# Reading a Nanobody Interface on a GSKIP-Domain Protein

Let's begin with the surface the binder covers. It is mostly helical, with a greasy strip of leucine, methionine and phenylalanine, acidic residues toward one end, and polar side chains and exposed backbone alongside. A loop and a tail near the chain's end border it. The target is a GSKIP domain-containing protein from Lichtheimia, and the sequence shown may be only one domain of it. All structures and binding results here are computed; nothing has been measured.

Target sequence: MRKCSLDEELDAATREYDYGIVPGSCTVFVRDTANNVGRLDLTLLEDVLVVIDLTDQGYMVTSCSALSNAGLALATASKAQSHLNKPFETLESLLMAISPLFCQRFQEVLLSKLLQDPNTNKNSEEDVHQWVQPS

The binder is a nanobody, numbered straight along its chain rather than by an antibody scheme.

Starting binder sequence: QVQLQESGGGLVEAGGSLRLSCLGSGLFSSLKLVGWFRQAPGKEREFVASIYIKDGVTNYADSVKGRFTISRDNAKNTVYLQMSSLKPEDTAVYYCAGYGRREGQVWGQGTQVTVSS

The two are predicted to dock like this:
């Protein structure tokens, strides 16, 4: 059983990853709390549509479609195809496995998070020194 | 509170190898992920590699793919960066950093890697 409700997890998923997918593209279209099943789709930055099931087994790509004939879209769709039927513990790890552009955006976001003061409204006069900086 | 300490830096000839270690203390096993970052003189700090502590999922910057390997030993609270086929462009101070939802963010003090031609 997951740590939070299905609805909470699905709602977080629709917003949490806009930095690394086509913004606003993550849409939940199945919310079956009785069977603990969610289903969403999203569009990767590589122009690939993926359908993802969320179950007690985790996140799984169940279908994918390239939305253009660009080489990157075709290569990414092929990579997503090779991961069909493979469950992932998190949506992050699923997206990292199939989307090179998601990986790049995650790297930038991670660095930004690591450099930010936990109180993010920090004014600039001390912001660099709130975080212990090497050298 | 989590503390991180890097080791293993040094001077190495191009084409050589080094292994960096990031030893954690405190609530290290509770971190979501640990990463390596580097900063060359006159440049901004950049991502090198990361690993999720729980499931071992890795992510690499394109510039190091195929040459560097990040790994973990949760029993020793240690994350490693195995660097191979080193180039002068890899010269930098390398930092270990950790991130967790409850633990926030933590940086190590850095270790110098210098690759001579």
């Amino acid at each position: 059983m997951r740590k939070c409700s299905l609805d909470e997890e699905l709602d977080a998923a629709t917003r949490e990853y806009d930095y690394g997918i086509v913004p606003g593209s993550c849409t939940v279209f199945v919310r079956d709390t009785a069977n603990n099943v969610g289903r969403l789709d999203l569009t990767l930055l590589e122009d690939v549509l993926v359908v993802i099931d969320l179950t007690d087994q985790g996140y799984m790509v169940t279908s994918c479609s390239a939305l253009s004939n660009a080489g990157l879209a075709l290569a990414t769709a092929s990579k997503a195809q090779s991961h069909l039927n493979k469950p992932f513990e998190t949506l992050e790890s699923l997206l990292m496995a199939i989307s090179p552009l998601f990986c790049q955006r995650f790297q930038e976001v991670l660095l930004s998070k690591l450099l930010q003061d936990p109180n993010t409204n920090k004014n600039s006069e001390e912001d660099v020194h709130q975080w212990v900086q090497p050298s | 509170q989590v503390q991180l300490q890097e080791s293993g830096g040094g001077l190495v000839e191009a084409g050589g190898s080094l292994r960096l270690s990031c030893l954690g203390s405190g609530l290290f096993s509770s971190l979501k992920l640990v990463g390596w970052f580097r900063q060359a003189p006159g440049k901004e700090r950049e991502f090198v590699a990361s690993i999720y502590i729980k499931d071992g999922v890795t992510n690499y910057a394109d510039s190091v793919k195929g040459r560097f390997t990040i790994s973990r030993d949760n029993a020793k609270n240690t994350v490693y960066l195995q660097m191979s086929s080193l180039k002068p462009e890899d010269t930098a101070v390398y930092y270990c950093a950790g991130y967790g939802r409850r633990e926030g963010q933590v940086w190590g003090q850095g270790t110098q890697v210098t690759v001579s031609s």

At the start, the binder's Lys32 in CDR1 forms a salt bridge with target Glu92. In CDR2, Asn59 hydrogen-bonds to Gln107 and to the backbone of Cys103. In CDR3, Gln105 hydrogen-bonds to target backbone at Lys113 and Gln116. Framework Phe37, Phe47 and Trp107 lie against the greasy strip. Each trial below changes the parent sequence, meaning the best design so far.

## Trial 1: L33T + Y52L + Y99T

These mutations touch all three CDRs, and together they make a better predicted binder. Thr33 keeps Leu33's contacts with target Phe106 and Leu110. Leu52 gives up Tyr52's hydrogen bond to Glu92 but rests on Glu92 and Met96, while Thr99 only grazes Leu110 and Leu114, where Tyr99 had packed on Leu114. The binder also shifts, and these contacts alone don't explain the gain. All three mutations join the parent sequence.

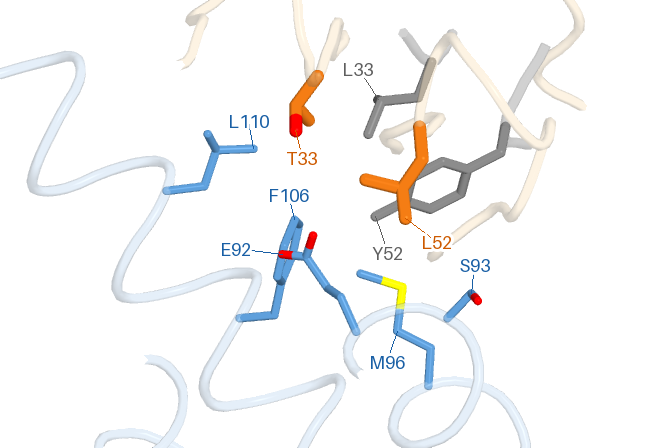
Close-up of Y52L and L33T, with the old side chains gray, the new ones orange and target residues Glu92, Ser93, Met96, Phe106 and Leu110 blue. The close-ups each come from a single predicted structure, whose polar contacts are dashed; the text follows the consensus of the predictions, so the two can differ.

## Trial 2: D55G + Q105W

One mutation is in CDR2, the other in CDR3. Computed binding goes down sharply, and the parent stays. Asp55 sits near target Glu89, a like charge, and Gln105 packs on Leu114. With both replaced, the model no longer settles on a placement. Tryptophan is much bulkier than glutamine, so crowding beside Leu114 is a possible cause, though glycine's loss of a side chain could matter too.

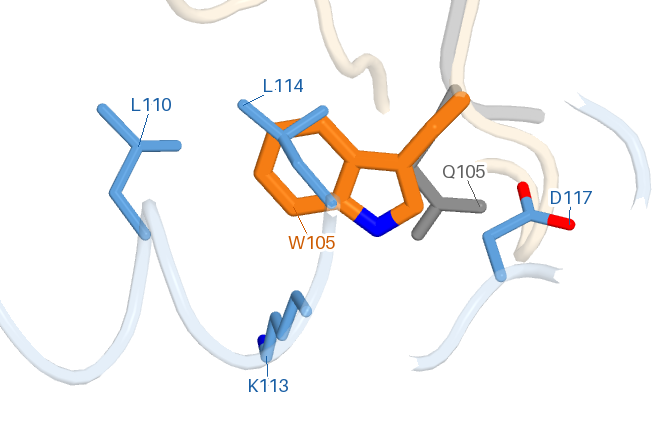
Close-up of Q105W, with target residues Leu110, Lys113, Leu114 and Asp117.

## Trial 3: L52K + A97S + G104S

This set is predicted to diminish binding greatly, so the parent is kept. In CDR2, Lys52 gains a salt bridge with target Glu92 and hydrogen bonds to Thr90 and Ser93, replacing Leu52's packing on Glu92 and Met96. In CDR3, Ser97 merely grazes Leu114, where Ala97 had packed, and position 104 has no steady contact either way. The binder shifts, and Thr33 loses Phe106 and Leu110. Perhaps the new polar contacts don't repay the lost greasy ones.

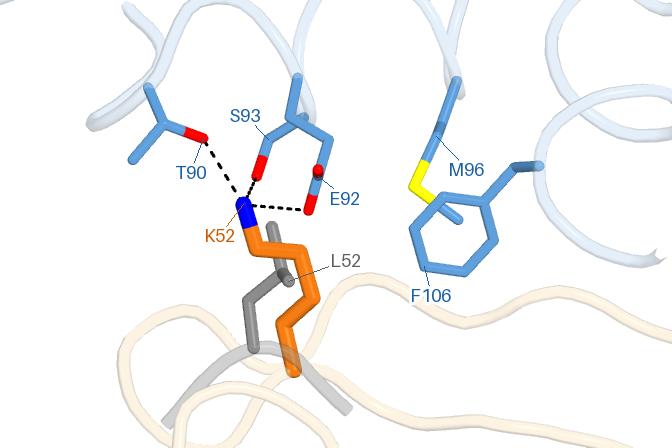
Close-up of L52K, with target residues Thr90, Glu92, Ser93, Met96 and Phe106.

## Trial 4: N59Y + G104N + V106N

Here CDR2 gets a tyrosine and CDR3 two asparagines. The variant is a far poorer predicted binder, and none of its mutations is carried forward. Asn59 had been hydrogen-bonding to Gln107 and the backbone of Cys103, whereas positions 104 and 106 made no steady contact. No reliable placement emerges for the variant. Tyrosine's larger ring may not fit where asparagine did, but the companions remain possible culprits.

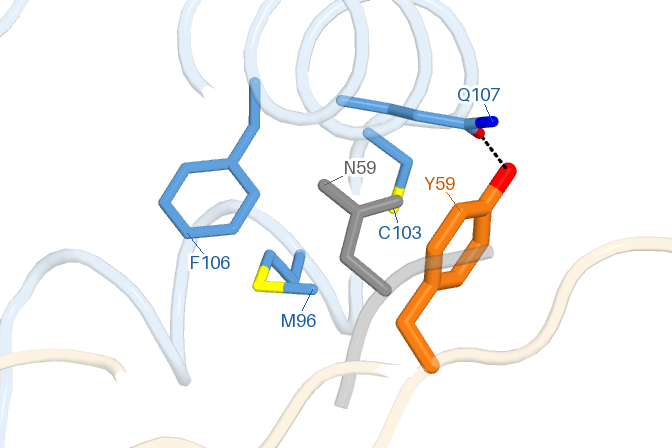
Close-up of N59Y, with target residues Met96, Cys103, Phe106 and Gln107.

## Trial 5: K32Q + N59E

A CDR1 lysine and the CDR2 asparagine change together. Predicted binding is much weaker, and the parent sequence stands. Gln32 swaps the salt bridge with target Glu92 for a hydrogen bond, and adds packing on Phe106. Glu59 just brushes Gln107 and Leu111, without Asn59's hydrogen bonds. The binder moves, and Phe47 loses Leu110. Losing the positive charge opposite Glu92 plausibly hurts, but so might the change at 59.

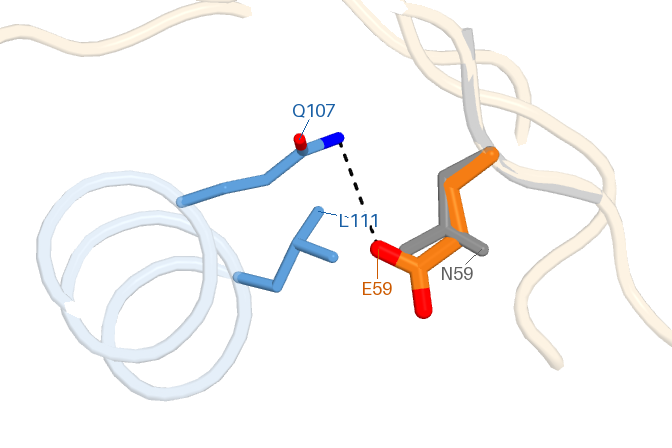
Close-up of N59E, the old binder laid onto the new pose, with target residues Gln107 and Leu111.

## Trial 6: S50I + V106I

Both mutations enlarge a side chain, one in CDR2 and one in CDR3. The pair is expected to reduce affinity severely, and the parent remains. Ile50 packs on target Met96, Phe106 and Leu110, which Ser50 hardly contacted at all beyond light touches on the last two. Position 106 has no steady contact before or after. Meanwhile the binder shifts and Asn59 loses its hydrogen bond to the backbone of Cys103. Extra greasy contact at 50 may come at the expense of polar contact elsewhere.

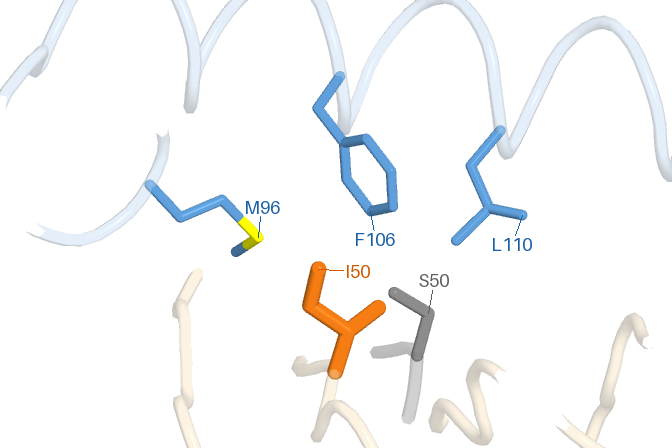
Close-up of S50I, with target residues Met96, Phe106 and Leu110.

## Trial 7: V57A + T99I

CDR2 loses some bulk while CDR3 gains some. Together the two are predicted to boost binding, and both enter the parent sequence. Ala57 keeps the contact with target Ser93 but drops Met96. Ile99 packs on Lys113, where Thr99 had only light contact with Leu110 and Leu114. Nearby, Gln105 gains hydrogen bonds to the backbone of Leu114 and Gln116, and Asp55 gains one to Thr90. Ile99's greater greasy surface may help, but the pair can't be separated.

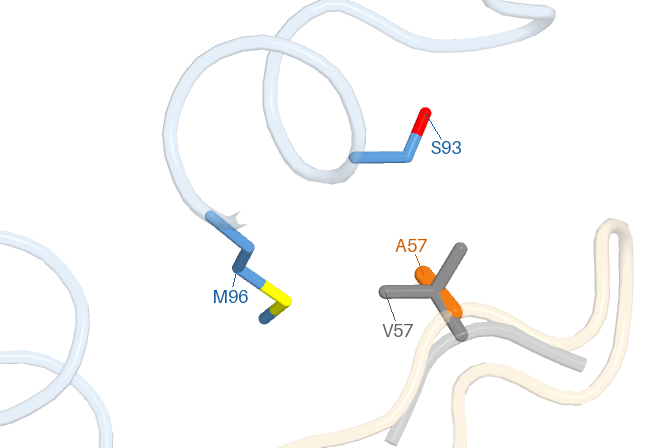
Close-up of V57A, with target residues Ser93 and Met96.

## Trial 8: L52T + T58S + N59R

Three CDR2 positions change at once. Computed binding falls a long way, so the parent is unchanged. Leu52 had packed on target Met96 and Phe106, Thr58 had grazed Met96, and Asn59 had held Gln107 and the Cys103 backbone. The model can't place the variant with confidence. Arginine is longer than asparagine and charged, which may disturb that polar spot, but threonine also offers less greasy surface at 52.

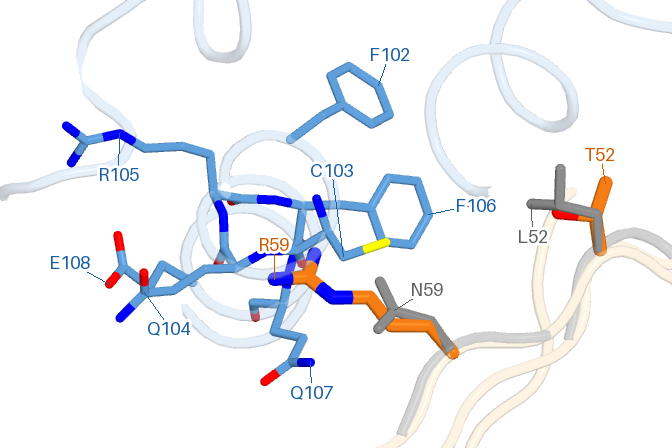
Close-up of N59R and L52T, the variant laid onto the earlier design's pose, with target residues Phe102, Cys103, Gln104, Arg105, Phe106, Gln107 and Glu108.

## Trial 9: N59A + I99R

Now CDR2's asparagine becomes alanine and CDR3's isoleucine becomes arginine. The result is a much poorer predicted binder, and the parent holds. Asn59 had supplied its usual hydrogen bonds, and Ile99 had packed on target Lys113. The variant gets no dependable placement. Arginine would put positive charge near Lys113, a likely penalty, while alanine can't replace asparagine's side-chain hydrogen bonds.

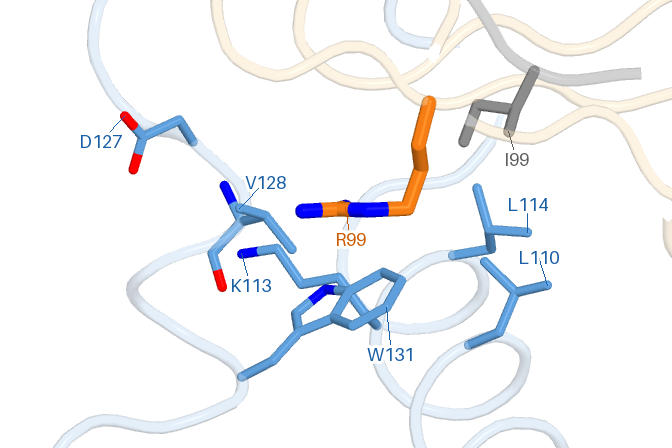
Close-up of I99R, with target residues Leu110, Lys113, Leu114, Asp127, Val128 and Trp131.

## Trial 10: S50A + A97Q

One small CDR2 residue replaces another, and a CDR3 alanine becomes glutamine. Predicted binding is far weaker, and neither mutation is kept. Ser50 had touched target Phe106 and Leu110 lightly, while Ala97 had packed on Leu114. The model leaves the variant's placement unresolved. Glutamine is larger and more polar than alanine, so it may suit Leu114 poorly.

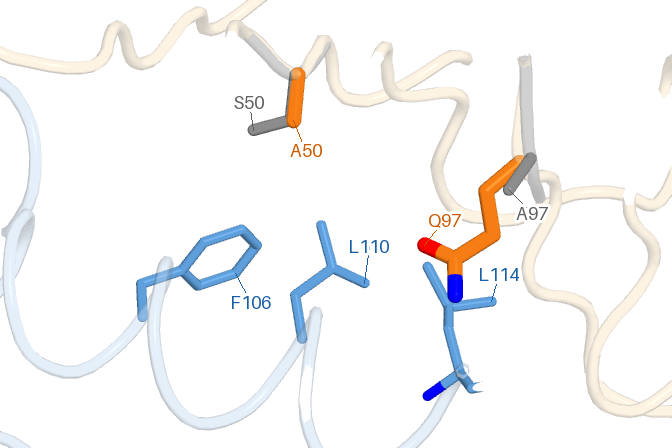
Close-up of A97Q and S50A, the variant laid onto the earlier design's pose, with target residues Phe106, Leu110 and Leu114.

## Trial 11: S50I + D55N

Both mutations are in CDR2. They are predicted to diminish binding strongly, leaving the parent as it was. Asp55 sits close to target Glu89, yet it also hydrogen-bonds to Thr90 and Ser93. Asparagine would remove the like charge, but the variant has no trustworthy placement, so there are no new contacts to explain the drop.

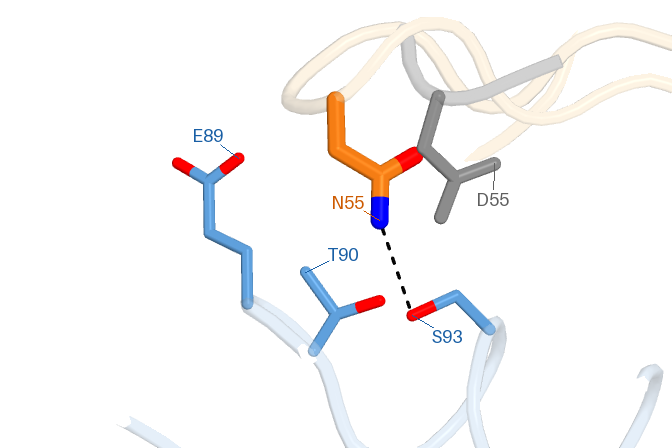
Close-up of D55N, with target residues Glu89, Thr90 and Ser93.

## Trial 12: N59V + Q105W

The CDR2 asparagine becomes valine, and CDR3's Gln105 becomes tryptophan. This pair is expected to reduce affinity heavily, and the parent continues. Asn59 had held Gln107 and the Cys103 backbone; Gln105 had held the backbone of target Leu114 and Gln116 and packed on Leu114 and Pro118. The model reaches no firm placement. Valine's side chain can't hydrogen-bond, a plausible cost at 59, though the large tryptophan is equally suspect.

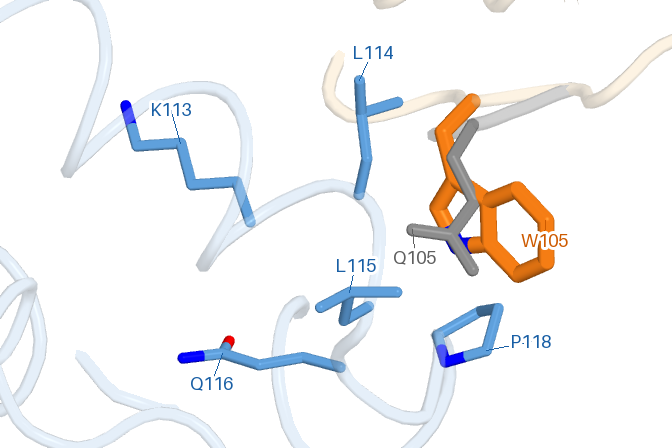
Close-up of Q105W, the variant laid onto the earlier design's pose, with target residues Lys113, Leu114, Leu115, Gln116 and Pro118.

## Trial 13: K54G + D55S + G98E

Two CDR2 mutations join one in CDR3. Computed binding drops steeply, and the parent is retained. Gly54 and Ser55 make only passing contact around target Glu89 and Ser93, so Asp55's hydrogen bonds are gone. Glu98 has no steady partner. As the binder shifts, Lys32 loses its salt bridge with Glu92, and Gln105 loses the Leu114 backbone. That lost charge pairing probably contributes.

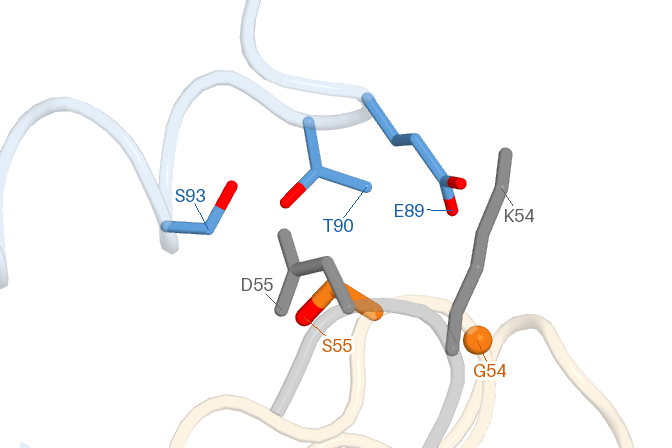
Close-up of D55S and K54G, with target residues Glu89, Thr90 and Ser93.

## Trial 14: D55N + N59L

Two polar CDR2 positions change. The variant is a far poorer predicted binder, and the parent stays in place. Asn55 now hydrogen-bonds to the backbone of target Met96, and Leu59 packs on Gln107, but the binder sits differently overall. Leucine's side chain can't make the hydrogen bonds that Asn59 made, which may be part of the loss.

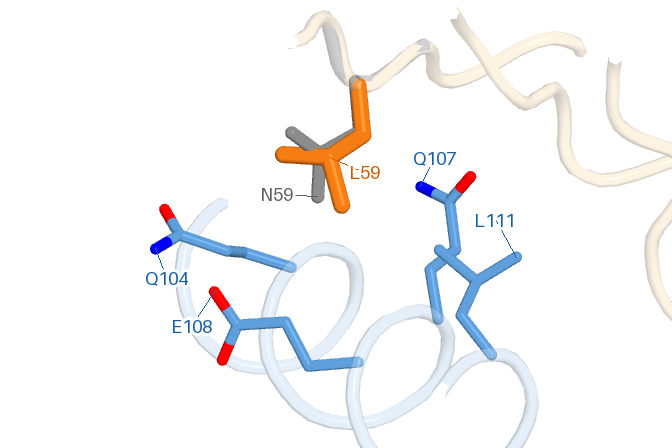
Close-up of N59L, the old binder laid onto the new pose, with target residues Gln104, Gln107, Glu108 and Leu111.

## Trial 15: S50Y + D55T + A57F

CDR2 takes on two aromatic residues and a threonine. Predicted binding is drastically weaker, so the parent carries on. Ser50 had made light contact with target Phe106 and Leu110, Asp55 had bonded to Thr90 and Ser93, and Ala57 had packed on Ser93. No clear placement comes out of the model. Two large rings in place of small side chains may simply be too much bulk.

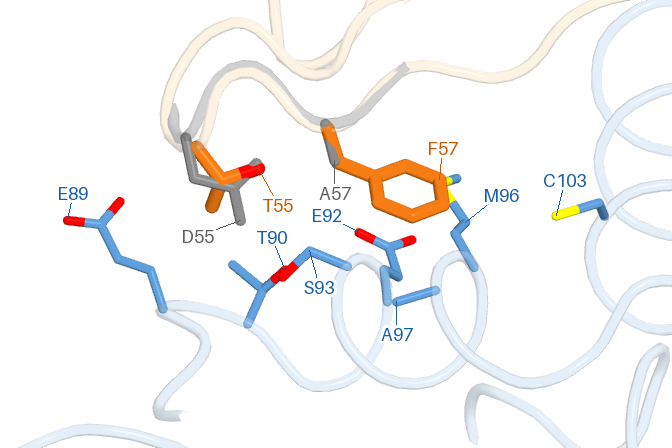
Close-up of D55T and A57F, the variant laid onto the earlier design's pose, with target residues Glu89, Thr90, Glu92, Ser93, Met96, Ala97 and Cys103.

## Trial 16: D55M + G98I + Q105V

All three mutations bring in greasy side chains, one in CDR2 and two in CDR3. They are predicted to cut binding deeply, and the parent survives. Asp55 and Gln105 had both been hydrogen-bonding to the target, while Gly98 had only brushed Leu114. The variant's placement is uncertain. Neither methionine nor valine is a natural replacement for those polar contacts, which may explain part of the fall.

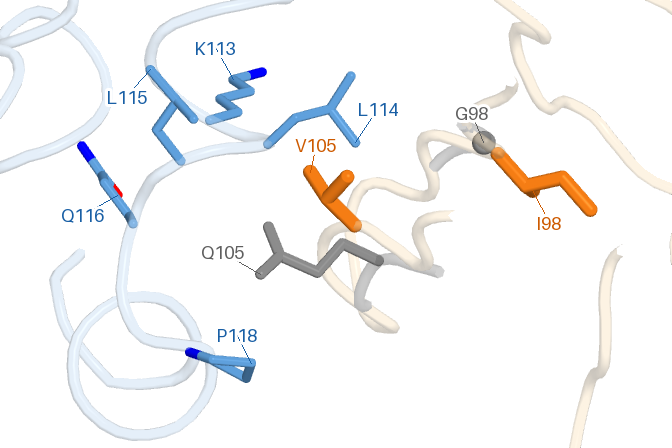
Close-up of Q105V and G98I, the variant laid onto the earlier design's pose, with target residues Lys113, Leu114, Leu115, Gln116 and Pro118.

## Trial 17: L52K + I99V

CDR2's leucine becomes lysine, and CDR3's isoleucine becomes the slightly smaller valine. Computed binding goes down by a wide margin, and the parent is untouched. Leu52 had packed on target Met96 and Phe106, and Ile99 on Lys113. The model offers no convincing placement. A charged lysine is a poor match for Met96 and Phe106, so it is the likelier problem, though not a proven one.

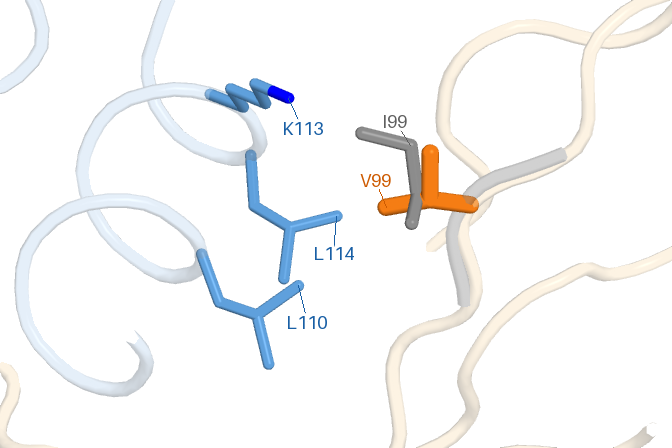
Close-up of I99V, the variant laid onto the earlier design's pose, with target residues Leu110, Lys113 and Leu114.

## Trial 18: S50A + G98F

CDR2's serine becomes alanine, and a CDR3 glycine becomes phenylalanine. The pair is expected to enhance affinity, and both mutations are adopted. Ala50 packs on target Phe106, while Phe98 makes only light contact with Leu114, much as Gly98 did. Lys32 gains hydrogen bonds to the backbone of His129 and Gln130, but Thr33 and Phe47 lose Leu110. Less polarity at 50 may suit Phe106; the contacts don't show what Phe98 contributes.

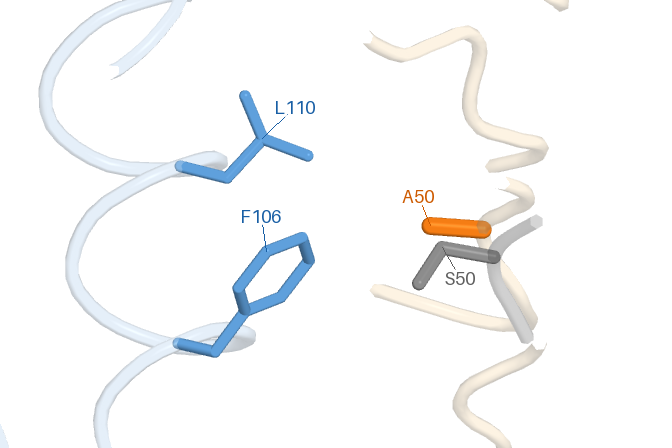
Close-up of S50A, with target residues Phe106 and Leu110.

## What this target wants from a binder

The best design overall is the one from trial 18. It carries L33T, S50A, Y52L, V57A, G98F and Y99I relative to the start, is predicted to bind far more strongly, and has a confidently modelled interface.

Final binder sequence: QVQLQESGGGLVEAGGSLRLSCLGSGLFSSLKTVGWFRQAPGKEREFVAAILIKDGATNYADSVKGRFTISRDNAKNTVYLQMSSLKPEDTAVYYCAFIGRREGQVWGQGTQVTVSS

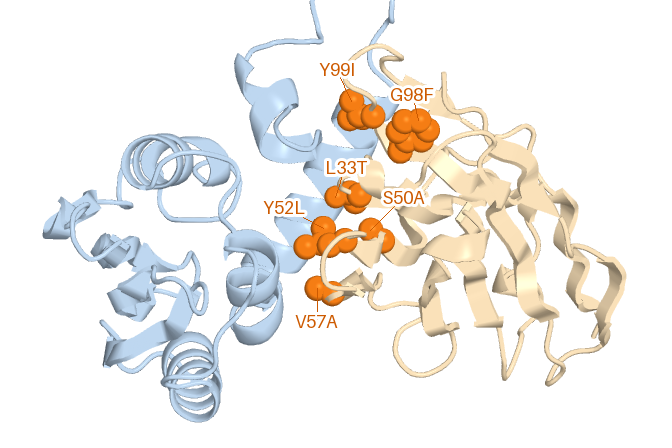
The whole final complex, with the target pale blue, the binder pale orange and the side chains that differ from the start shown as orange spheres.

The predictions favor a positive charge at 32, where Lys32 pairs with target Glu92 and reaches the backbone near the target's tail. They favor asparagine at 59: tyrosine, glutamate, arginine, alanine, valine and leucine all appear in much weaker variants, though never alone. Asp55 follows the same pattern. Despite its like-charged neighbor Glu89, every set that replaces it does far worse.

Along the greasy strip, the predictions favor leucine at 52, against Met96 and Phe106; lysine fails there in two different sets, even when it pairs with Glu92. Small residues look suitable at 50 and 57. S50A falls with A97Q but rises with G98F from the same parent, which casts suspicion on A97Q and supports keeping Ala97 beside Leu114.

At 99, isoleucine arrives in an improved pair, while arginine and valine appear only in failing sets. Gln105 is best kept for its hydrogen bonds to target backbone, since tryptophan fails there twice and valine once, always in company. Phe98 belongs to the best design, but its own value is unresolved. The things to avoid, then, are bulk at 50 and 57, charge at 52, and trading away the polar side chains at 55, 59 and 105. Because the mutations came in groups, testing them singly would be the natural next step.